Mutations in a nanobody against a phospholipid transport protein

The target was the phospholipid transport system transporter-binding protein from Nitrosomonadaceae: MVIQREGRRIYVRGPVIFDNVVEMTRQGIALLDEDGLIVDLAEVIELDSSAISMLFEWLRVAHTRNQQLYYVNLPANLGSLMQLYGVTDFVPFDHTITQ

The starting nanobody, numbered sequentially along its chain, was: ELQLVESGGGLVQAGGSLTVSCAASGDTSRIVAMGWSRQAPGKERELVAEIYDDGGTLYADTVKGRFTISRDNAKNTLYLQMNSLKPEDTAMYYCAADADVTRFLAETHWGQGTQVTVSG

Here is the predicted structure of the unmutated complex.
Amino acid sequence: MVIQREGRRIYVRGPVIFDNVVEMTRQGIALLDEDGLIVDLAEVIELDSSAISMLFEWLRVAHTRNQQLYYVNLPANLGSLMQLYGVTDFVPFDHTITQ
Amino acid sequence: ELQLVESGGGLVQAGGSLTVSCAASGDTSRIVAMGWSRQAPGKERELVAEIYDDGGTLYADTVKGRFTISRDNAKNTLYLQMNSLKPEDTAMYYCAADADVTRFLAETHWGQGTQVTVSG
Repeated sequence: MVIQREGRRIYVRGPVIFDNVVEMTRQGIALLDEDGLIVDLAEVIELDSSAISMLFEWLRVAHTRNQQLYYVNLPANLGSLMQLYGVTDFVPFDHTITQ
Repeated sequence: ELQLVESGGGLVQAGGSLTVSCAASGDTSRIVAMGWSRQAPGKERELVAEIYDDGGTLYADTVKGRFTISRDNAKNTLYLQMNSLKPEDTAMYYCAADADVTRFLAETHWGQGTQVTVSG
């Protein structure tokens, strides 16, 4: 299985590439049923650039459900791009937390 | 700057008990999950147990009913109580913590490990 859930951790283990990204996006959304889920990409076989759209769509869905969702073990360049796009396109402020 | 230091490993007889600890220091307010993994010689690292911010837990099937994970948030210390130990539990035990970096990114931090050896 490309995407598997164990407890509150969602593992992405298979390839996420242009040919399957739409279906993988749908499968991941079905798993977003509680707050504080952690998507772990340490064991992913292959990610191409189309996977960034999947990861942002999961964030968008989690956000509309008031769910915190985290990504761990992303390649550094992909994480940097997601941080940049998340600030400018999805959430204009990095301060949903006032402390 | 988040640091994890394990302790409490050692040699124990089969059927015995041992508690390993993991002290977290530095940016501990960023921690969103903590857990234990283990690696036996010649094997891949495997998840043993996790504990989440709300106190929920997950255990590997091989340790269910024998191991208990717990966390003292005031002391930023993670524990793994291991009972009914078997030689198959022999491994280096690693503490891990997922710490937020931004509102949607987190980073996994690992300790150096503590050796647990079960004889008999």

All structures and binding effects here were computed, and would need experiments to confirm them.

The first mutation was Leu105Phe, in the binder's CDR3. Computed against the starting sequence, it was flat for binding. Leucine had only grazed the target, whereas phenylalanine rested against target Tyr71, Leu74 and Met82. The pose shifted, however, and binder Phe104 traded target Met82 for Phe90. The rearrangement may have offset the closer fit, and leucine stayed.

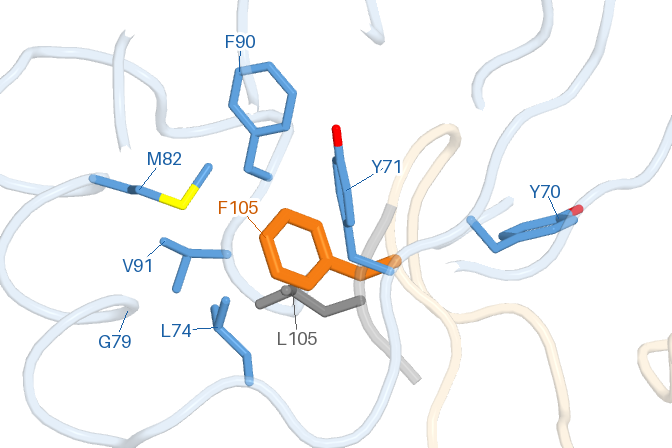
Leu105Phe near target Tyr71, Leu74 and Met82, with the old side chain gray, the new one orange and target residues blue. The close-ups each come from a single predicted structure, whose polar contacts are dashed; the description keeps to bonds found in a majority of the models.

In the presence of Asp100Lys, also in CDR3, predicted binding appeared enhanced. Aspartate had leaned on target Tyr70 and hydrogen-bonded to it; lysine kept the contact without the bond. Nearby, binder Phe104 left target Met82 for Asp89 and Phe90, and binder Leu105 also reached Phe90. Perhaps the whole loop sat more comfortably. This mutant became the parent sequence.

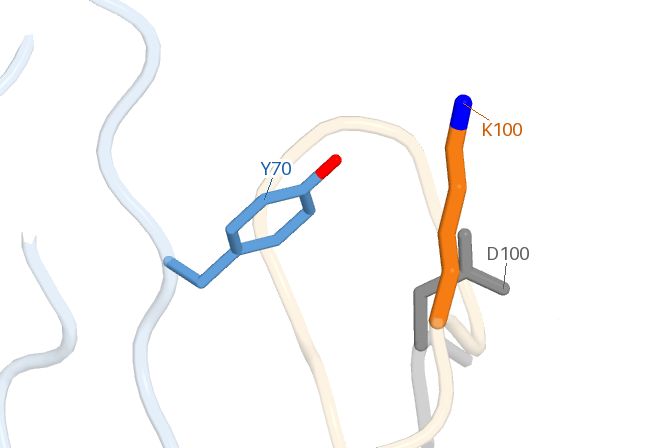
Asp100Lys beside target Tyr70.

Under Glu50Trp, in CDR2, modelled binding was far worse than for the parent sequence. Glutamate had formed a salt bridge with target Arg9, which a neutral ring could not supply. The mutant could not be placed reliably on the target, so blaming the missing charge was only an inference.

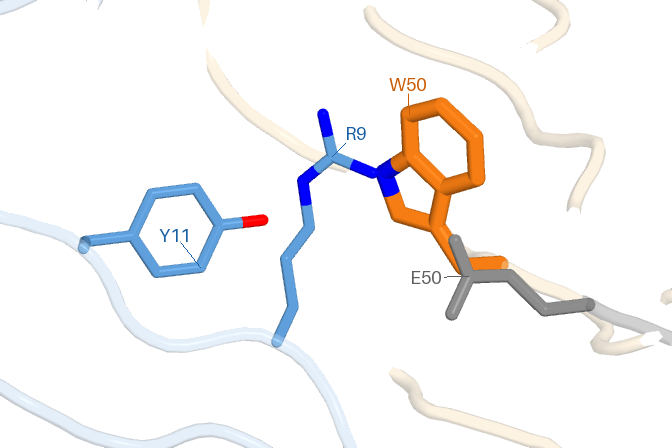
Glu50Trp with target Arg9 and Tyr11.

With Ala106Leu, in CDR3, the nanobody was predicted to bind more tightly. Alanine had touched target Tyr70 and made a backbone hydrogen bond with Tyr71. Leucine kept both and extended to target Ile38 and Val72, probably covering these hydrophobic strand residues better. Although binder Asp98 lost touch with target Ile38, and binder Leu105 with target Phe90, the mutation joined Asp100Lys in the parent sequence.

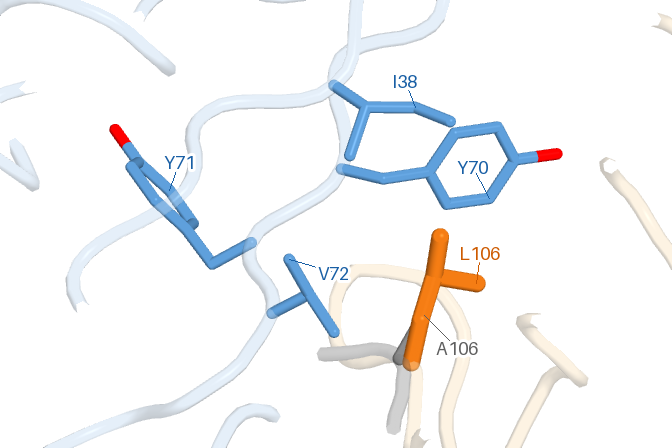
Ala106Leu among target Ile38, Tyr70, Tyr71 and Val72.

Val32Asp, in CDR1, was worth a look because it impaired predicted binding. Both side chains lay against target Tyr70, and binder Leu105 even regained target Phe90, so the contacts alone did not explain the drop. One plausible cost was shielding a carboxylate from water beside an aromatic ring. Valine stayed.

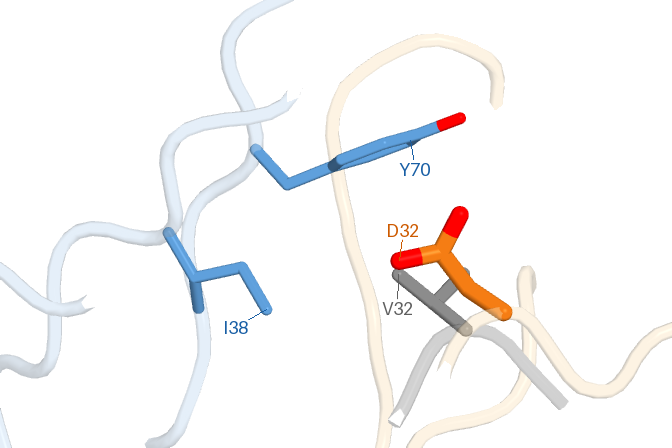
Val32Asp near target Ile38 and Tyr70.

Computed against the parent sequence, Val101Thr in CDR3 was neutral for binding. Valine had rested on target Pro92, while the similarly sized but more polar threonine found no lasting partner. That contact apparently contributed little, and the mutation was not kept.

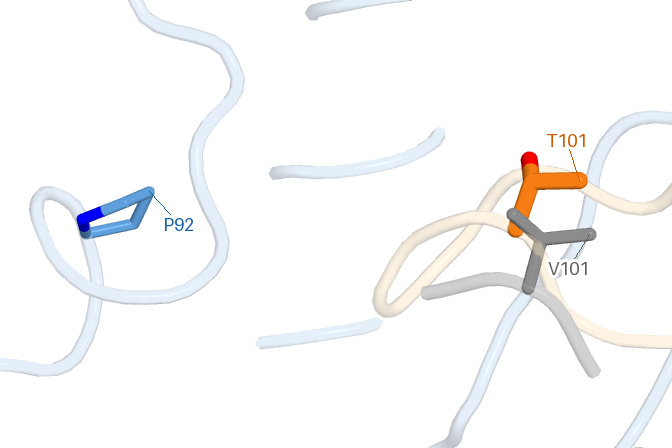
Val101Thr beside target Pro92.

In the presence of Glu50Tyr, modelled binding appeared greatly diminished. The CDR2 glutamate had both lain along target Arg9 and paired with its charge, whereas tyrosine scarcely reached it. As with tryptophan, this suggested that an aromatic ring was no substitute for the acid.

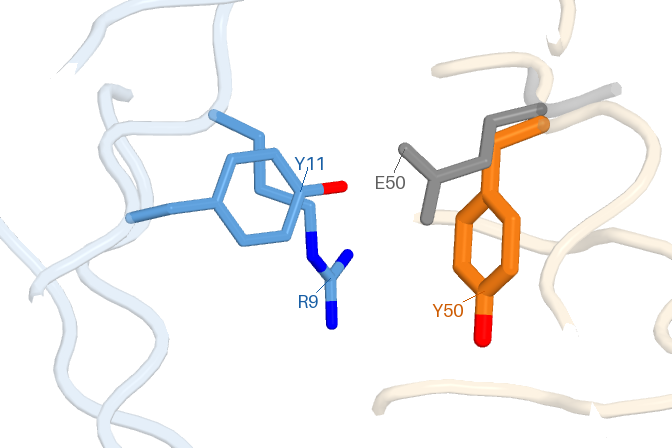
Glu50Tyr with target Arg9 and Tyr11.

Under Arg103Tyr, in CDR3, predicted binding was essentially unaffected. The backbone hydrogen bond to target Gln68 survived, and tyrosine also settled against that residue, to no evident benefit. A bond made by the main chain can often tolerate a new side chain. Arginine remained.

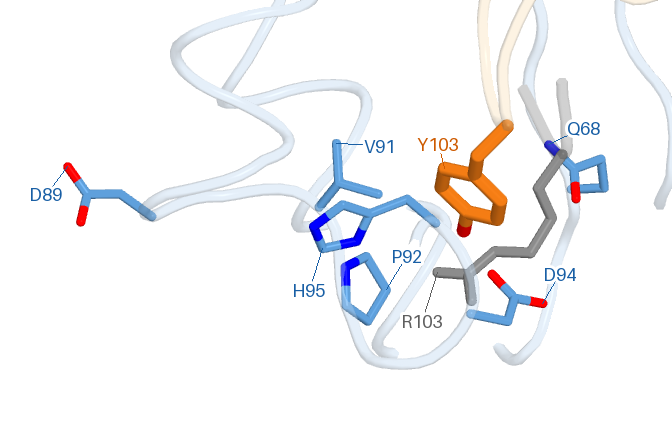
Arg103Tyr with target Gln68, Asp89, Val91 and Pro92.

With Asp54Trp, in CDR2, the nanobody was expected to bind less tightly. Aspartate had made a salt bridge with target Arg8; tryptophan instead lay across Arg8 and target Gly36. The broader surface apparently did not repay the lost charge pairing, and the acid was retained.

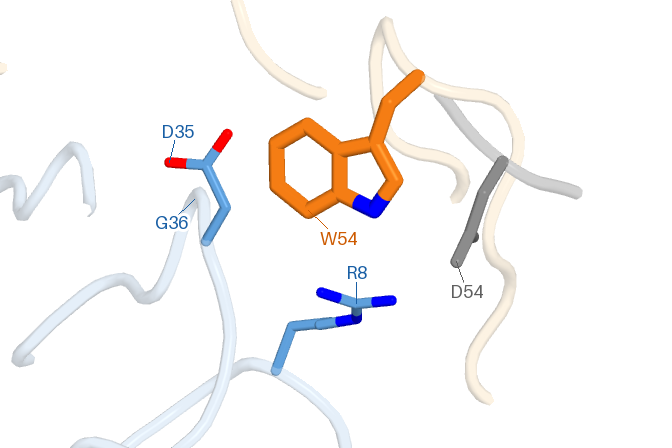
Asp54Trp near target Arg8, Asp35 and Gly36.

Glu50Trp merited another look, now on the parent sequence carrying Leu106, where it severely impaired predicted binding. This time the ring could be placed against target Arg9, but the salt bridge was gone. Merely touching that arginine did not seem to be enough, and glutamate stayed.

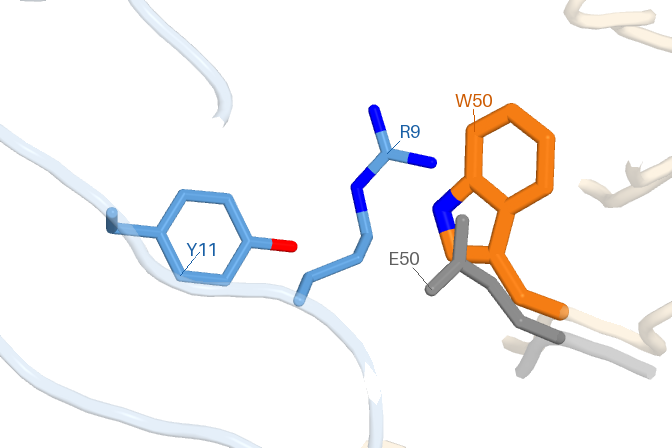
Glu50Trp beside target Arg9 and Tyr11.

Computed against the parent sequence, Tyr52Asp in CDR2 was negative for binding. Tyrosine had lain against target Arg8, and aspartate kept that contact while adding a salt bridge. Why did that not help? The ring may have offered arginine a better surface, or another acid near binder Glu50 and Asp54 may have crowded like charges together. Tyrosine was retained.

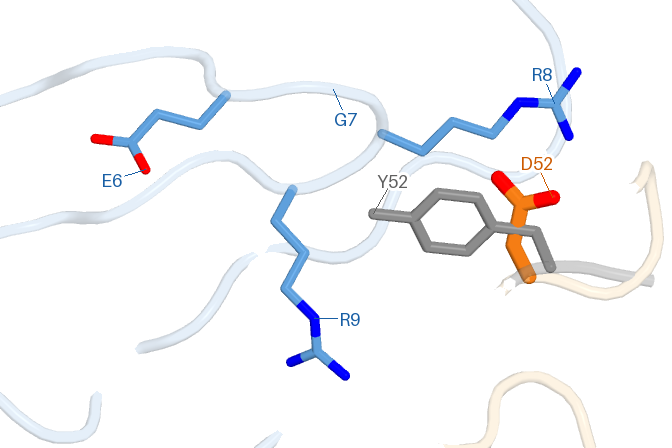
Tyr52Asp with target Glu6, Gly7, Arg8 and Arg9.

In the presence of Arg103Asn, modelled binding appeared unchanged. Like arginine and tyrosine, asparagine held the backbone hydrogen bond to target Gln68, again suggesting that the main chain did the work at this CDR3 position. The parent sequence stood.

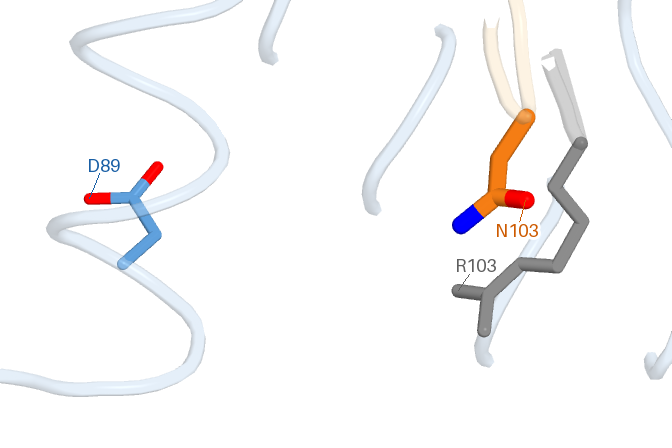
Arg103Asn near target Asp89.

Under Glu107Tyr, in CDR3, predicted binding was far worse. Glutamate had only brushed target Val72, and the mutant yielded no trustworthy arrangement of the complex, so the contacts could not account for such a large loss. The acid may have supported the loop's shape or the overall charge balance, and it stayed.

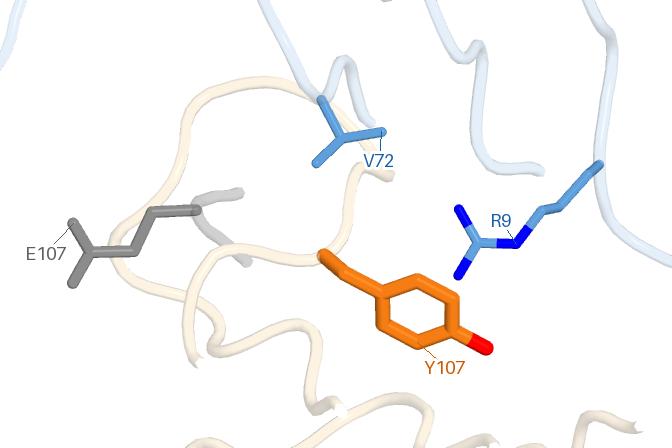
Glu107Tyr laid onto the parent sequence's pose, with target Arg9 and Val72.

With Leu106Trp, the nanobody was predicted to hold the target less tightly. Tryptophan kept this CDR3 position's contacts, and both it and binder Thr108 gained hydrogen bonds to target Asn73. But the pose moved: binder Val32 and Lys100 came away from target Tyr70, and binder Arg103 lost its bond to target Gln68. The ring was probably too bulky for a space that leucine filled better than alanine. Leucine remained.

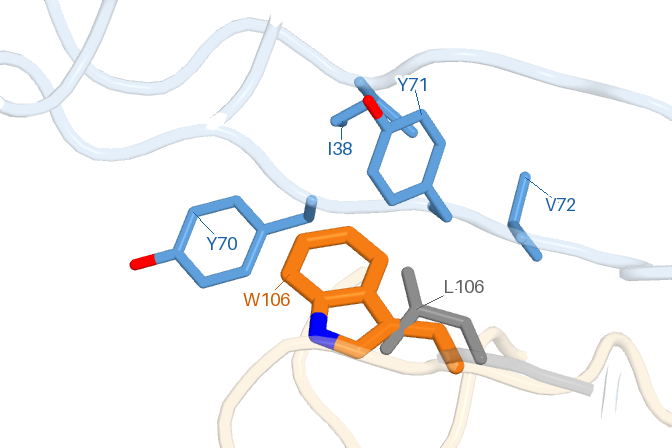
Leu106Trp with target Ile38, Tyr70, Tyr71 and Val72, the old binder laid onto the new pose.

Lys100Phe deserved attention because it weakened computed binding. Phenylalanine touched target Tyr70, as lysine and aspartate had, but binder Arg103 lost its backbone bond to target Gln68. Lysine's advantage may therefore have lain in how it positioned the rest of CDR3, and it was kept.

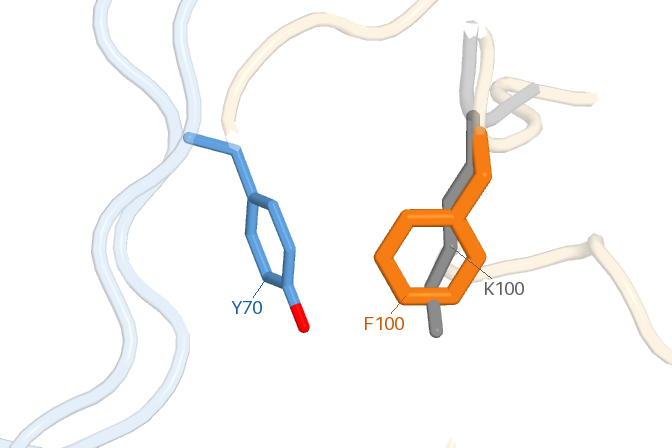
Lys100Phe beside target Tyr70.

Computed against the parent sequence, Thr108Arg in CDR3 made little difference to binding. Threonine had skimmed target Val72 and Asn73, while arginine brought a positive charge close to target Arg9. A flexible side chain may have softened the repulsion, but the mutation was not carried forward.

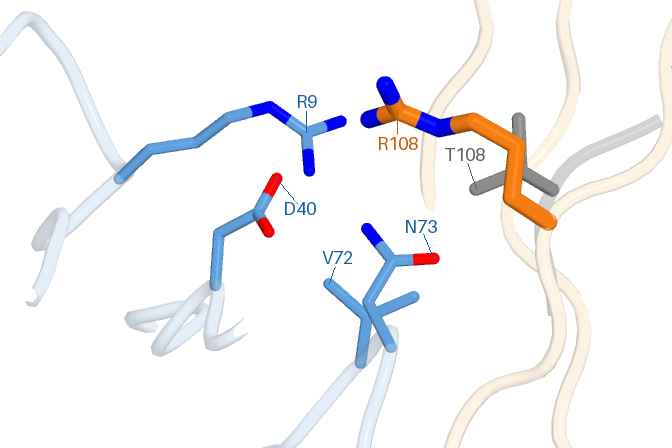
Thr108Arg among target Arg9, Asp40, Val72 and Asn73.

In the presence of Thr102Pro, also in CDR3, predicted binding appeared diminished. Threonine had hydrogen-bonded to the backbone of target Asp89, whereas proline made only glancing contact with target Pro92. Proline has no hydrogen-bond donor and restricts the backbone, and either could have hurt. Threonine stayed.

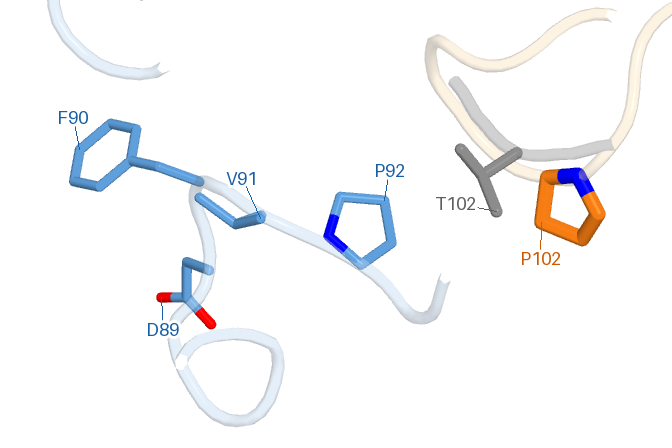
Thr102Pro with target Asp89, Phe90, Val91 and Pro92.

Under Leu58Tyr, in CDR2, modelled binding was better. Both residues lay against target Glu6 and Gly7, so no new partner explained the gain. A flat ring may have covered the exposed backbone around the glycine more fully than branched leucine did. This mutation was kept.

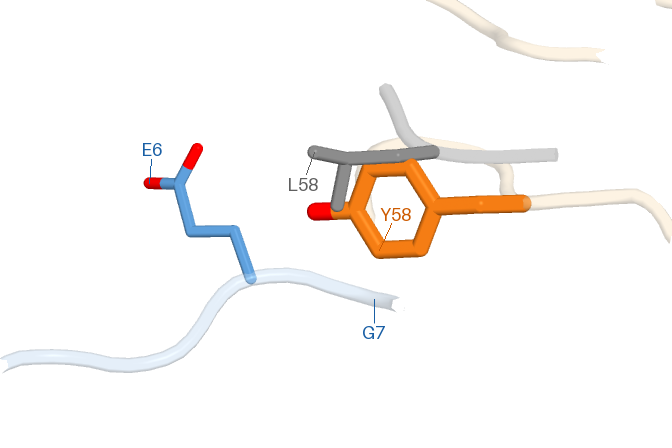
Leu58Tyr beside target Glu6 and Gly7.

The best design overall thus carried Leu58Tyr/Asp100Lys/Ala106Leu. It was predicted to bind far better than the starting nanobody, with a confidently modelled interface, and its sequence was: ELQLVESGGGLVQAGGSLTVSCAASGDTSRIVAMGWSRQAPGKERELVAEIYDDGGTYYADTVKGRFTISRDNAKNTLYLQMNSLKPEDTAMYYCAADAKVTRFLLETHWGQGTQVTVSG

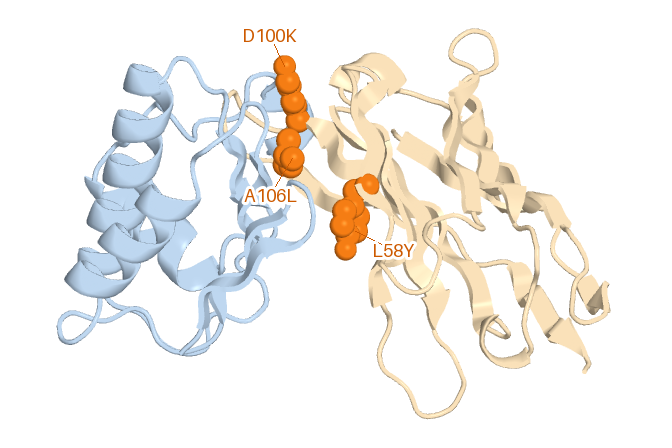
The whole final complex, with the target pale blue, the binder pale orange and the Leu58Tyr/Asp100Lys/Ala106Leu side chains as orange spheres.

So what did this target want from a binder? Facing its Arg8 and Arg9, the predictions favored acids at binder positions 54 and, above all, 50, where aromatic replacements fared poorly. Binder Asp98 also paired with Arg9, though it was never varied. Tyrosine was preferred at binder positions 52 and 58, along the target stretch from Glu6 to Arg8.

Around target Ile38, Tyr70 and Val72, the predictions favored a medium-sized hydrophobic residue at binder position 106, valine over aspartate at 32, and lysine at 100. Binder Phe104 and Leu106 tied CDR3 to target Tyr71 through backbone hydrogen bonds, while binder positions 101, 103, 105 and 108 tolerated the changes tried. The predictions argued against an acid at binder position 32 or 52, proline at 102, and the large rings tried at 50, 54, 100, 106 and 107, even where a mutation brought new contacts.